Scientist: The target is a DUF167 domain-containing protein from Chloroflexota, possibly just one domain of it. The binder is a nanobody, and the site spans several target strands, a helix and nearby loops.

Target sequence: MSEPRLHNGKKGAALTVRVVPGSEKDGIVAVLKDGTLKVGVQAQGEAVNNALLAFLAELFEVPVTKFEIVAGASGVDKLISVLDVDVQTVQEKVFARLQ

Starting nanobody: QVQLVESGGGLVQAGDSLRLSCAASGRTDTIFATAWFRQAPGKEREFVAAIIRKFDSTYYADSVRGRFTISKDNAKNTVNLRMNSLKSEDTAIYYCAATRLFLLDLDDPEKSFDYWGQGTQVTVSS

Computed backbone of the complex, before any changes:
């Protein structure tokens, strides 16, 4: 499946994430050279995806139900879609968290 | 810095196929996504298709879905647009664009793109 899921005619925004399970705390680690957002979560195993989406929902200030893991659900590199996000605001929040 | 050069434009008849290529040079390992946009005379530039480099995930405007295919060739550092079943309304200057940001806005995609090629003309006669 190569296209994002439509939701009320909107396509949303897309980002790539590399998750680091078993981190000391949930948090943004870096924006990697290729544009991937590296995120640590305390959760391990089957709880990782839910913990990642919950963290992103809080950070982006968007309900978790607006997120979907489009690819990479079983791996650490994931393609994620999100609806109703202000891309500029999210970029500012991410970069502020990186110091 | 990233430089982009489009090629493959030309004059074709309705129903024909055409293949555009976008060659990237410079710091190409920093590209998050590459897209094609087009602009017909007197109209605003509009999104055509995009590909996210890491996942090969593709996105299309509704007007071209099923007719156009975006793909990449990592060995050549190119992103290609194969255009089938061309119509007169596909006549436009086609631009290649790239972004290094981590987030691609699919509802207003032009704002996400920082690097632009000079464009290649596609003309579809009836």

How do they meet?

Colleague: The structures and binding effects here are all computed, not measured. Numbering runs sequentially along each chain, without an antibody scheme. The binder's CDR3 lies against the target's Ala13–Leu15 strand and the helix carrying Val87 to Phe95. CDR2 covers the region around target Asp77 and Leu79, while CDR1 reaches Lys33. Each step modifies the incumbent, the best design so far, and is compared with it.

Scientist: What happens with K54R in CDR2, together with T58N?

Colleague: The pair is predicted to weaken binding greatly. Like the lysine, Arg54 forms salt bridges with target Asp34 and Asp77 and hydrogen-bonds to Thr36, but its packing moves from Asp77 to Thr36. Binder Asn58 only grazes target Pro4. These modest changes don't explain so large a loss.

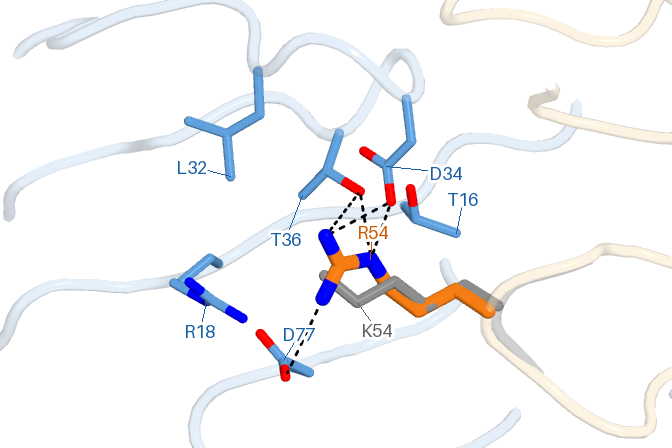
K54R beside target Asp34, Thr36 and Asp77, with the old side chain gray, the new one orange and target residues blue. The close-ups each come from a single predicted structure, whose polar contacts are dashed; the text goes by what most predictions agree on, which may be fewer bonds.

Scientist: And D29F, in CDR1?

Colleague: Predicted binding is much weaker. Phe29 still rests against target Lys33, but cannot form the aspartate's salt bridge. The lost charge may not be the main cost, since a bulky hydrophobic ring could itself suit this polar spot poorly.

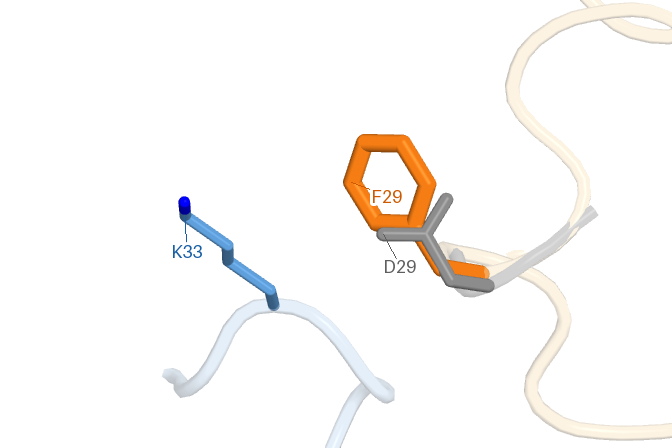
D29F beside target Lys33.

Scientist: What about S57L, in CDR2?

Colleague: It ranks far worse. The serine only brushes target Leu79, whereas leucine packs against it. Added hydrophobic contact often helps, so the contacts give no clear cause; perhaps a larger side chain disturbs how the loop sits.

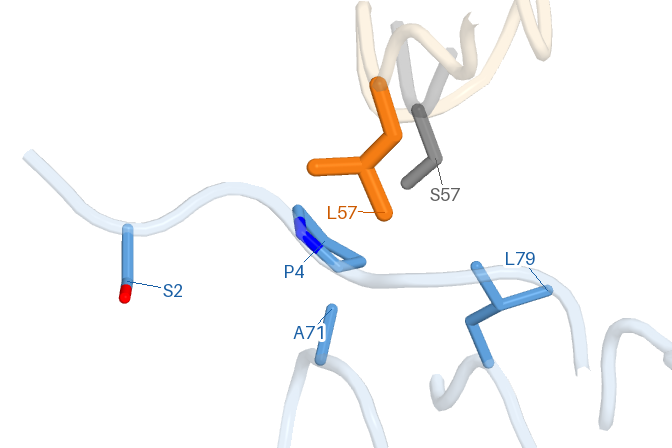
S57L near target Pro4, Ala71 and Leu79.

Scientist: How does Y59N in CDR2 fare with D107W in CDR3?

Colleague: The predicted effect is strongly negative. Binder residue 59 trades target Pro4 for Leu6. Trp107 lies along target Gly9, Lys10 and Lys11, but lacks the aspartate's hydrogen bonds to the backbone of Lys11 and Gly12. The whole pose shifts, and either substitution could be responsible.

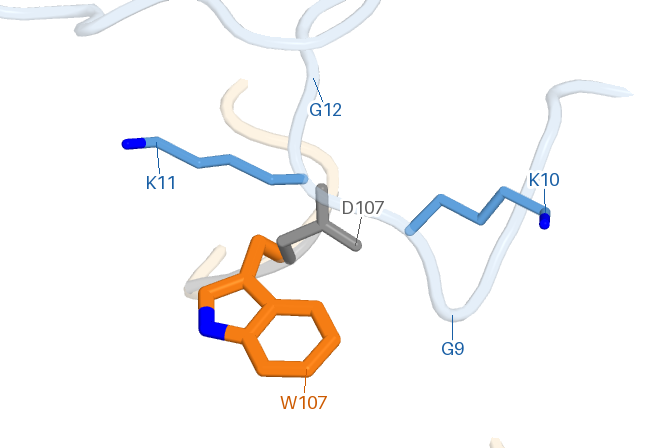
D107W against target Gly9, Lys10, Lys11 and Gly12.

Scientist: What of S57A with D114Y, in CDR3?

Colleague: Together they are expected to enhance affinity, and both enter the incumbent. Ala57 lightly touches target Ser2 and Leu79, while residue 114 has no consistent target contact before or after. Elsewhere, binder Leu101 gains packing on Gln91 and Phe102 on Leu37, though Lys54 loses its salt bridge to Asp34. The benefit may be indirect, and neither substitution can be credited alone.

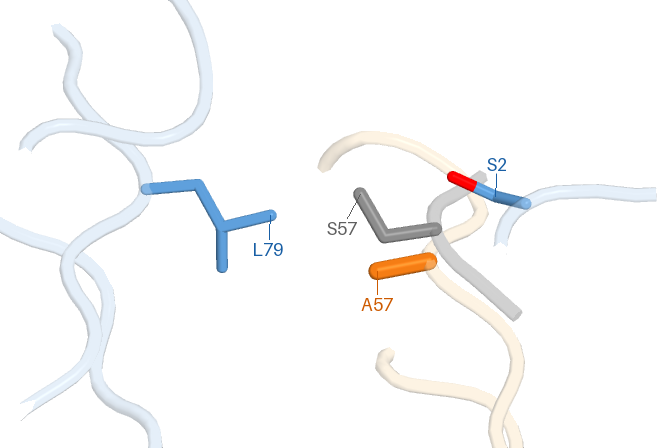
S57A near target Ser2 and Leu79.

Scientist: Back in CDR1, what does T30I do?

Colleague: It is predicted to weaken binding. Threonine packs against target Lys33, but isoleucine hardly reaches it. A small polar side chain may fit better beside that lysine.

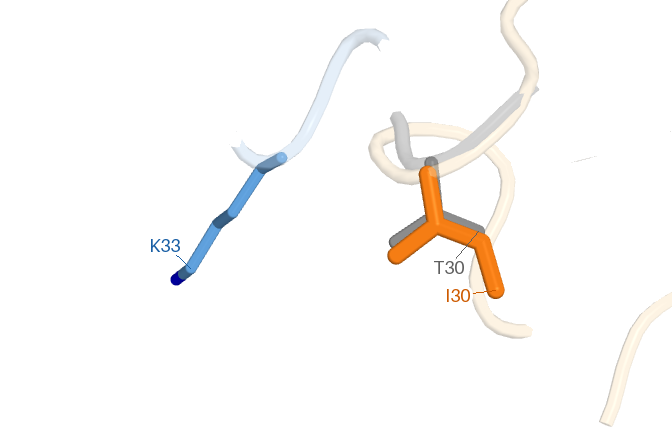
T30I beside target Lys33.

Scientist: And F32N, in the same loop?

Colleague: The predicted effect is positive, so Asn32 is carried forward. The phenylalanine lay against target Leu15, Thr16 and Gly35; asparagine instead hydrogen-bonds to Thr16. Binder Phe102 picks up Leu15, and Lys54 regains its salt bridge with Asp34. I infer that a compact polar group suits Thr16 and leaves its neighbors room to settle.

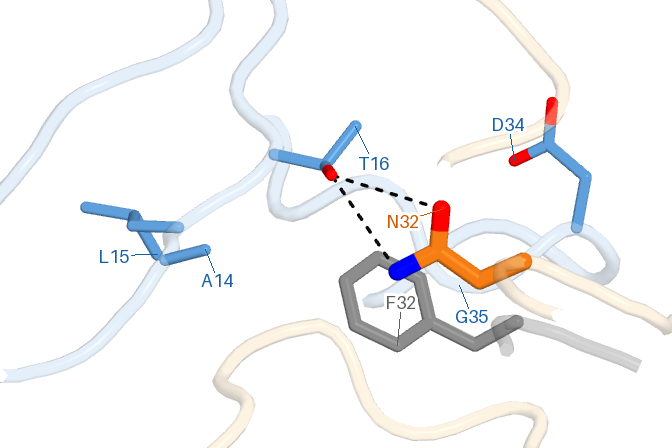
F32N near target Leu15, Thr16 and Gly35.

Scientist: What comes of K54H with L101Y, in CDR3?

Colleague: That combination ranks much worse. His54 keeps the hydrogen bond to target Thr36 but loses the salt bridges to Asp34 and Asp77, as fits a shorter, mostly neutral side chain. Tyr101 retains leucine's contact with target Gln91 and adds Phe95. Lost charge pairing could contribute, but so could the tyrosine's bulk.

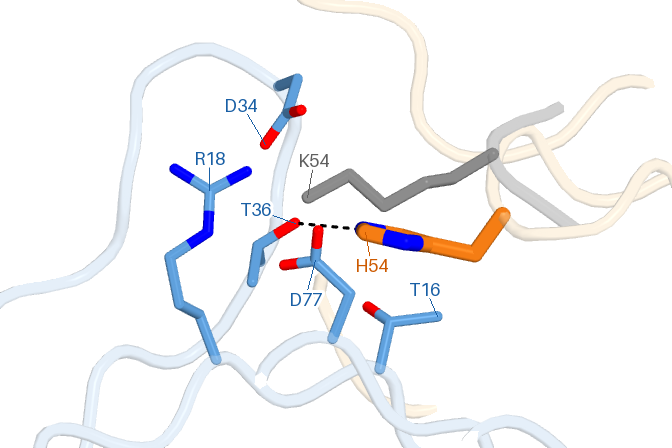
K54H among target Thr16, Asp34, Thr36 and Asp77.

Scientist: How about F102H and L106G, both in CDR3?

Colleague: They are expected to reduce affinity sharply, and the complex cannot be placed reliably. In the incumbent, Phe102 sits among target Leu15, Val31, Leu37, Val94 and Phe95, while Leu106 packs on Lys11 and pairs with Gly12's backbone. A polar ring in that hydrophobic pocket and a flexible glycine could each unsettle the loop.

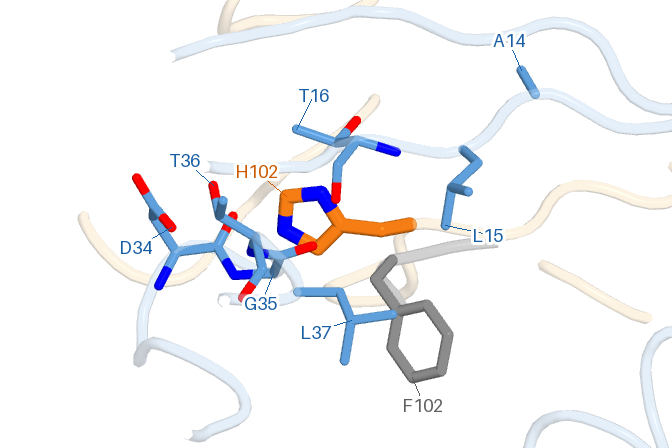
F102H laid onto the earlier design's pose, near target Leu15, Thr16, Gly35 and Leu37.

Scientist: What does L103I do, in the same loop?

Colleague: It is predicted to strengthen binding and joins the incumbent. Isoleucine keeps leucine's packing on target Ala13, Leu15, Val87 and Val90 but drops Phe60, while binder Phe102 gains Val90. Branching near the backbone favors extended conformations, which may help this stretch lie along the target's strand.

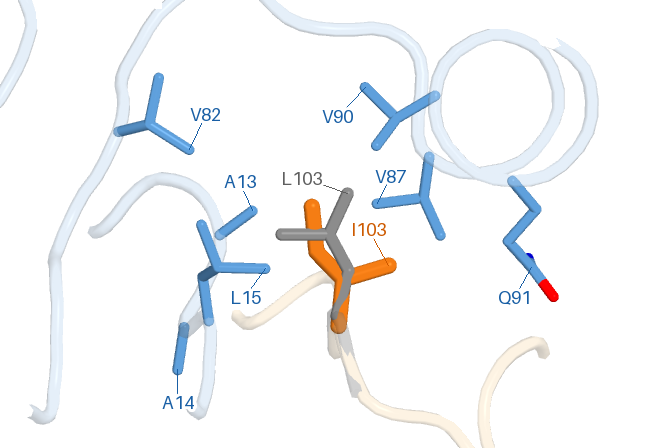
L103I among target Ala13, Leu15, Val87 and Val90.

Scientist: And L101S?

Colleague: Predicted binding is essentially unchanged, so leucine stays. Serine replaces packing against target Gln91 with a hydrogen bond to it. Glutamine offers both a carbon stem and a polar tip, so either partner seems workable.

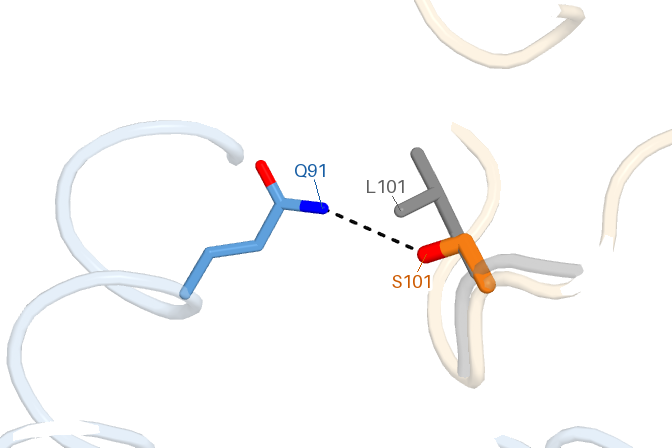
L101S beside target Gln91.

Scientist: What about D56N, in CDR2?

Colleague: It ranks about level and is not kept. Aspartate and asparagine both merely skim target Met1, suggesting that this charge matters little.

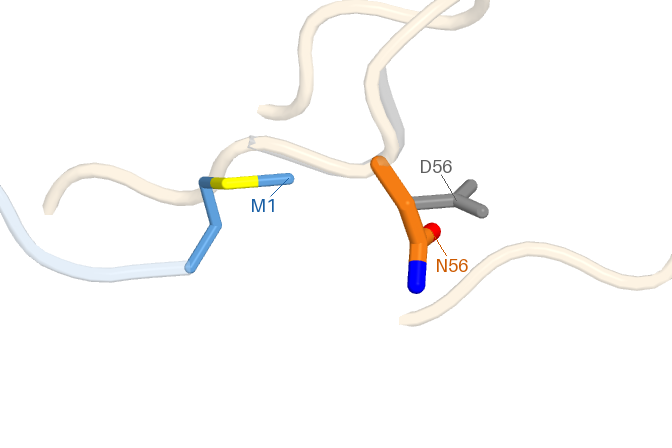
D56N near target Met1.

Scientist: How does L104I fare, in CDR3?

Colleague: The predicted effect is neutral, and the incumbent stands. Both residues make a backbone-to-backbone hydrogen bond with target Ala14, which probably explains why this side-chain swap goes unnoticed.

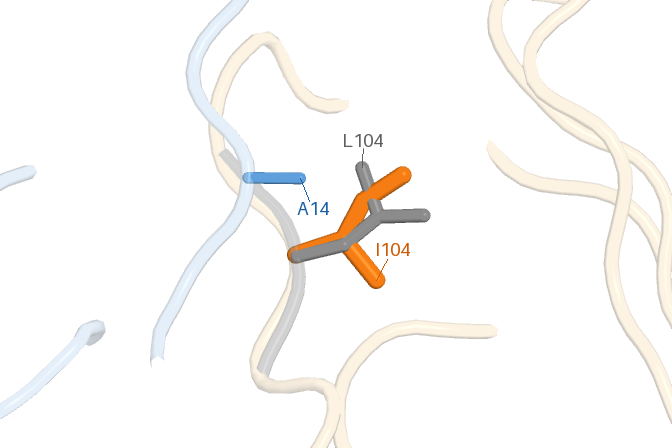
L104I beside target Ala14.

Scientist: And F55Q, in CDR2?

Colleague: This is expected to reduce affinity. The phenylalanine spreads across target Thr16, Ala71, Asp77, Lys78 and Leu79. Glutamine keeps the Ala71 packing and hydrogen-bonds to Asp77's backbone, which apparently cannot replace a broad aromatic face.

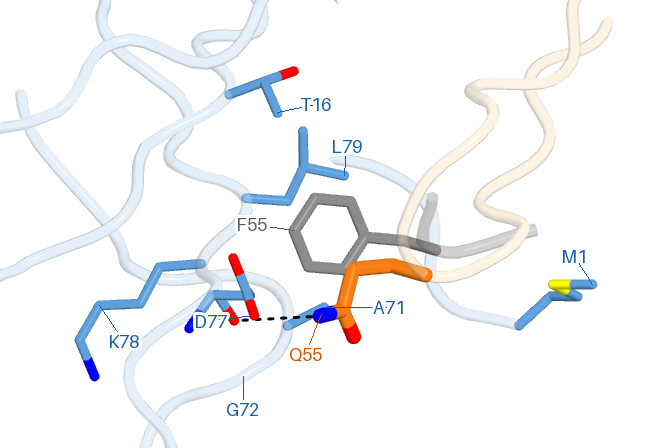
F55Q near target Thr16, Ala71, Asp77, Lys78 and Leu79.

Scientist: What happens with D29N plus A57S?

Colleague: Predicted binding stays about the same, and neither is adopted. Asn29 gives up the salt bridge with target Lys33 and just brushes Asp34. Ser57, like alanine, lightly touches target Met1 and Leu79, and now Ala71 too. Unless the effects cancel, that salt bridge is dispensable, which points to bulk or hydrophobicity as the trouble with D29F.

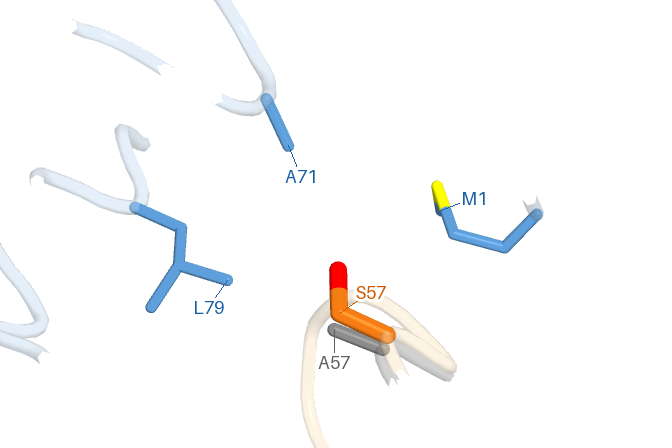
A57S near target Met1, Ala71 and Leu79.

Scientist: What does F102L do in CDR3?

Colleague: Predicted binding is far weaker. Leucine still meets target Leu37 and Val94, but loses Leu15, Val31, Gly35, Val90, Gln91 and Phe95, along with the backbone hydrogen bond to Thr16. Hydrophobicity alone seems insufficient; the pocket appears to need the ring's size and shape.

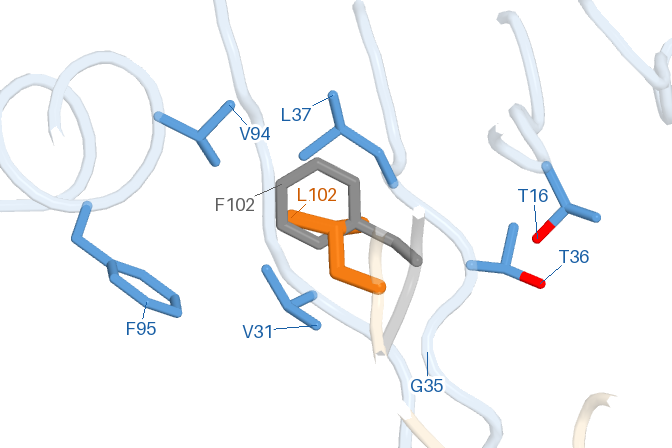
F102L among target Val31, Leu37, Val94 and Phe95.

Scientist: How about I103L with D107E?

Colleague: The pair ranks worse. Leu103 regains target Phe60 and adds a backbone hydrogen bond to Gln91, while binder Phe102 loses Val90. The longer Glu107 bonds to target Gly12 but lets go of Lys10 and Lys11. Undoing L103I could account for the decline, so glutamate's share is unclear.

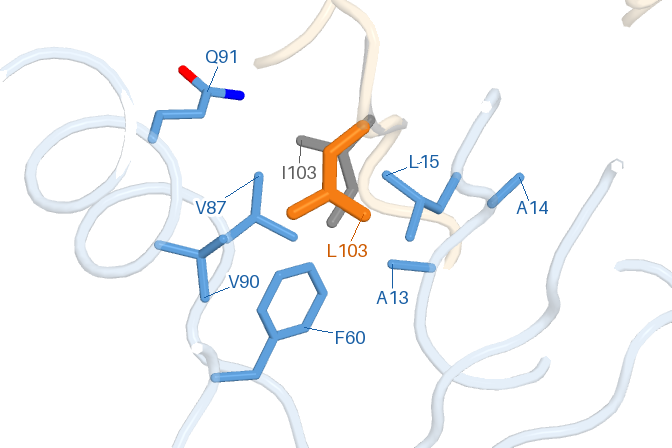
I103L among target Leu15, Phe60, Val87, Val90 and Gln91.

Scientist: And F102T?

Colleague: It is predicted to weaken binding severely. Threonine packs on target Gly35 and Leu37 and hydrogen-bonds to Gly35's backbone, but loses the ring's contacts with the helix. Binder Asn32 also loses its bond to Thr16. A small polar residue presumably leaves the pocket underfilled.

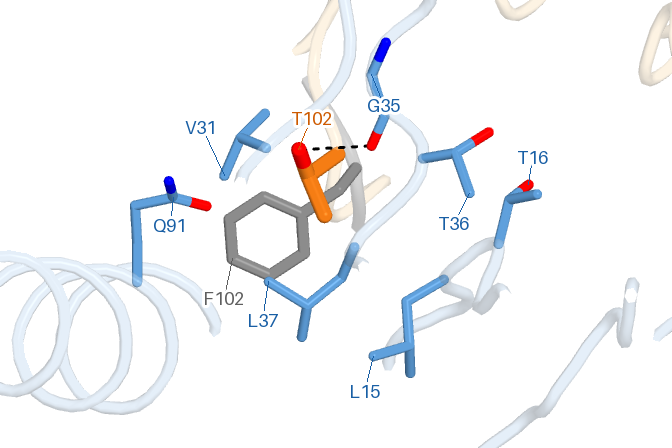
F102T near target Leu15, Thr16, Gly35 and Leu37.

Scientist: What about F55N, in CDR2?

Colleague: The predicted effect is negative. Of the phenylalanine's target partners, asparagine keeps only Leu79. As with glutamine, an amide seems a poor replacement for the ring.

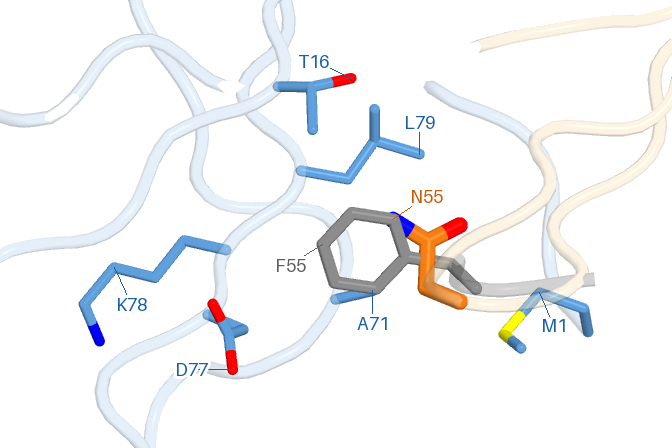
F55N near target Thr16, Ala71, Asp77, Lys78 and Leu79.

Scientist: Which design comes out best overall?

Colleague: The one carrying F32N, S57A, L103I and D114Y. It ranks far better than the start and has a confidently predicted interface, though whether it really binds is unknown.

Final nanobody: QVQLVESGGGLVQAGDSLRLSCAASGRTDTINATAWFRQAPGKEREFVAAIIRKFDATYYADSVRGRFTISKDNAKNTVNLRMNSLKSEDTAIYYCAATRLFILDLDDPEKSFYYWGQGTQVTVSS

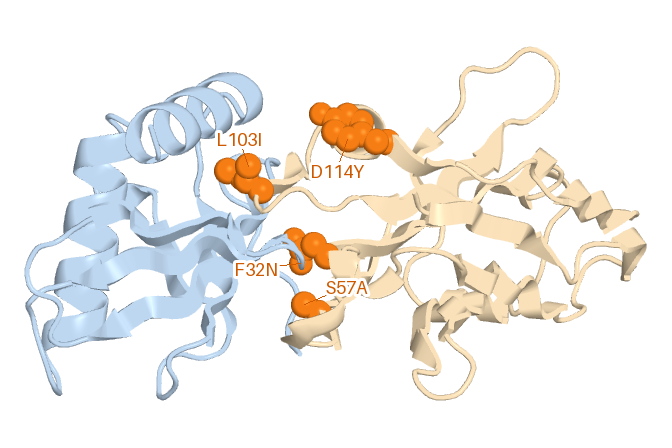
The whole final complex, with the target pale blue, the binder pale orange and side chains that differ from the start as orange spheres.

Scientist: So what does this target want from a binder?

Colleague: The predictions favor phenylalanine at binder position 102, filling the hydrophobic pocket between the target's strands and helix, and another at 55, covering the patch around Ala71 and Leu79. They prefer isoleucine to leucine at 103, and asparagine to phenylalanine at 32, where it hydrogen-bonds to target Thr16. Binder residues 104 and 106 pair with the target's backbone at Ala14 and Gly12.

Lys54, between target Asp34 and Asp77, and Asp107, bonded to the Lys11–Gly12 backbone, look worth keeping, although they only change alongside other substitutions. Position 57 appears to need a small side chain, while 56, 101 and 104 tolerate the swaps seen singly.

The predictions argue against smaller or polar replacements for the rings at 55 and 102, and against larger hydrophobic residues at 29, 30 and 57, even where they add contact.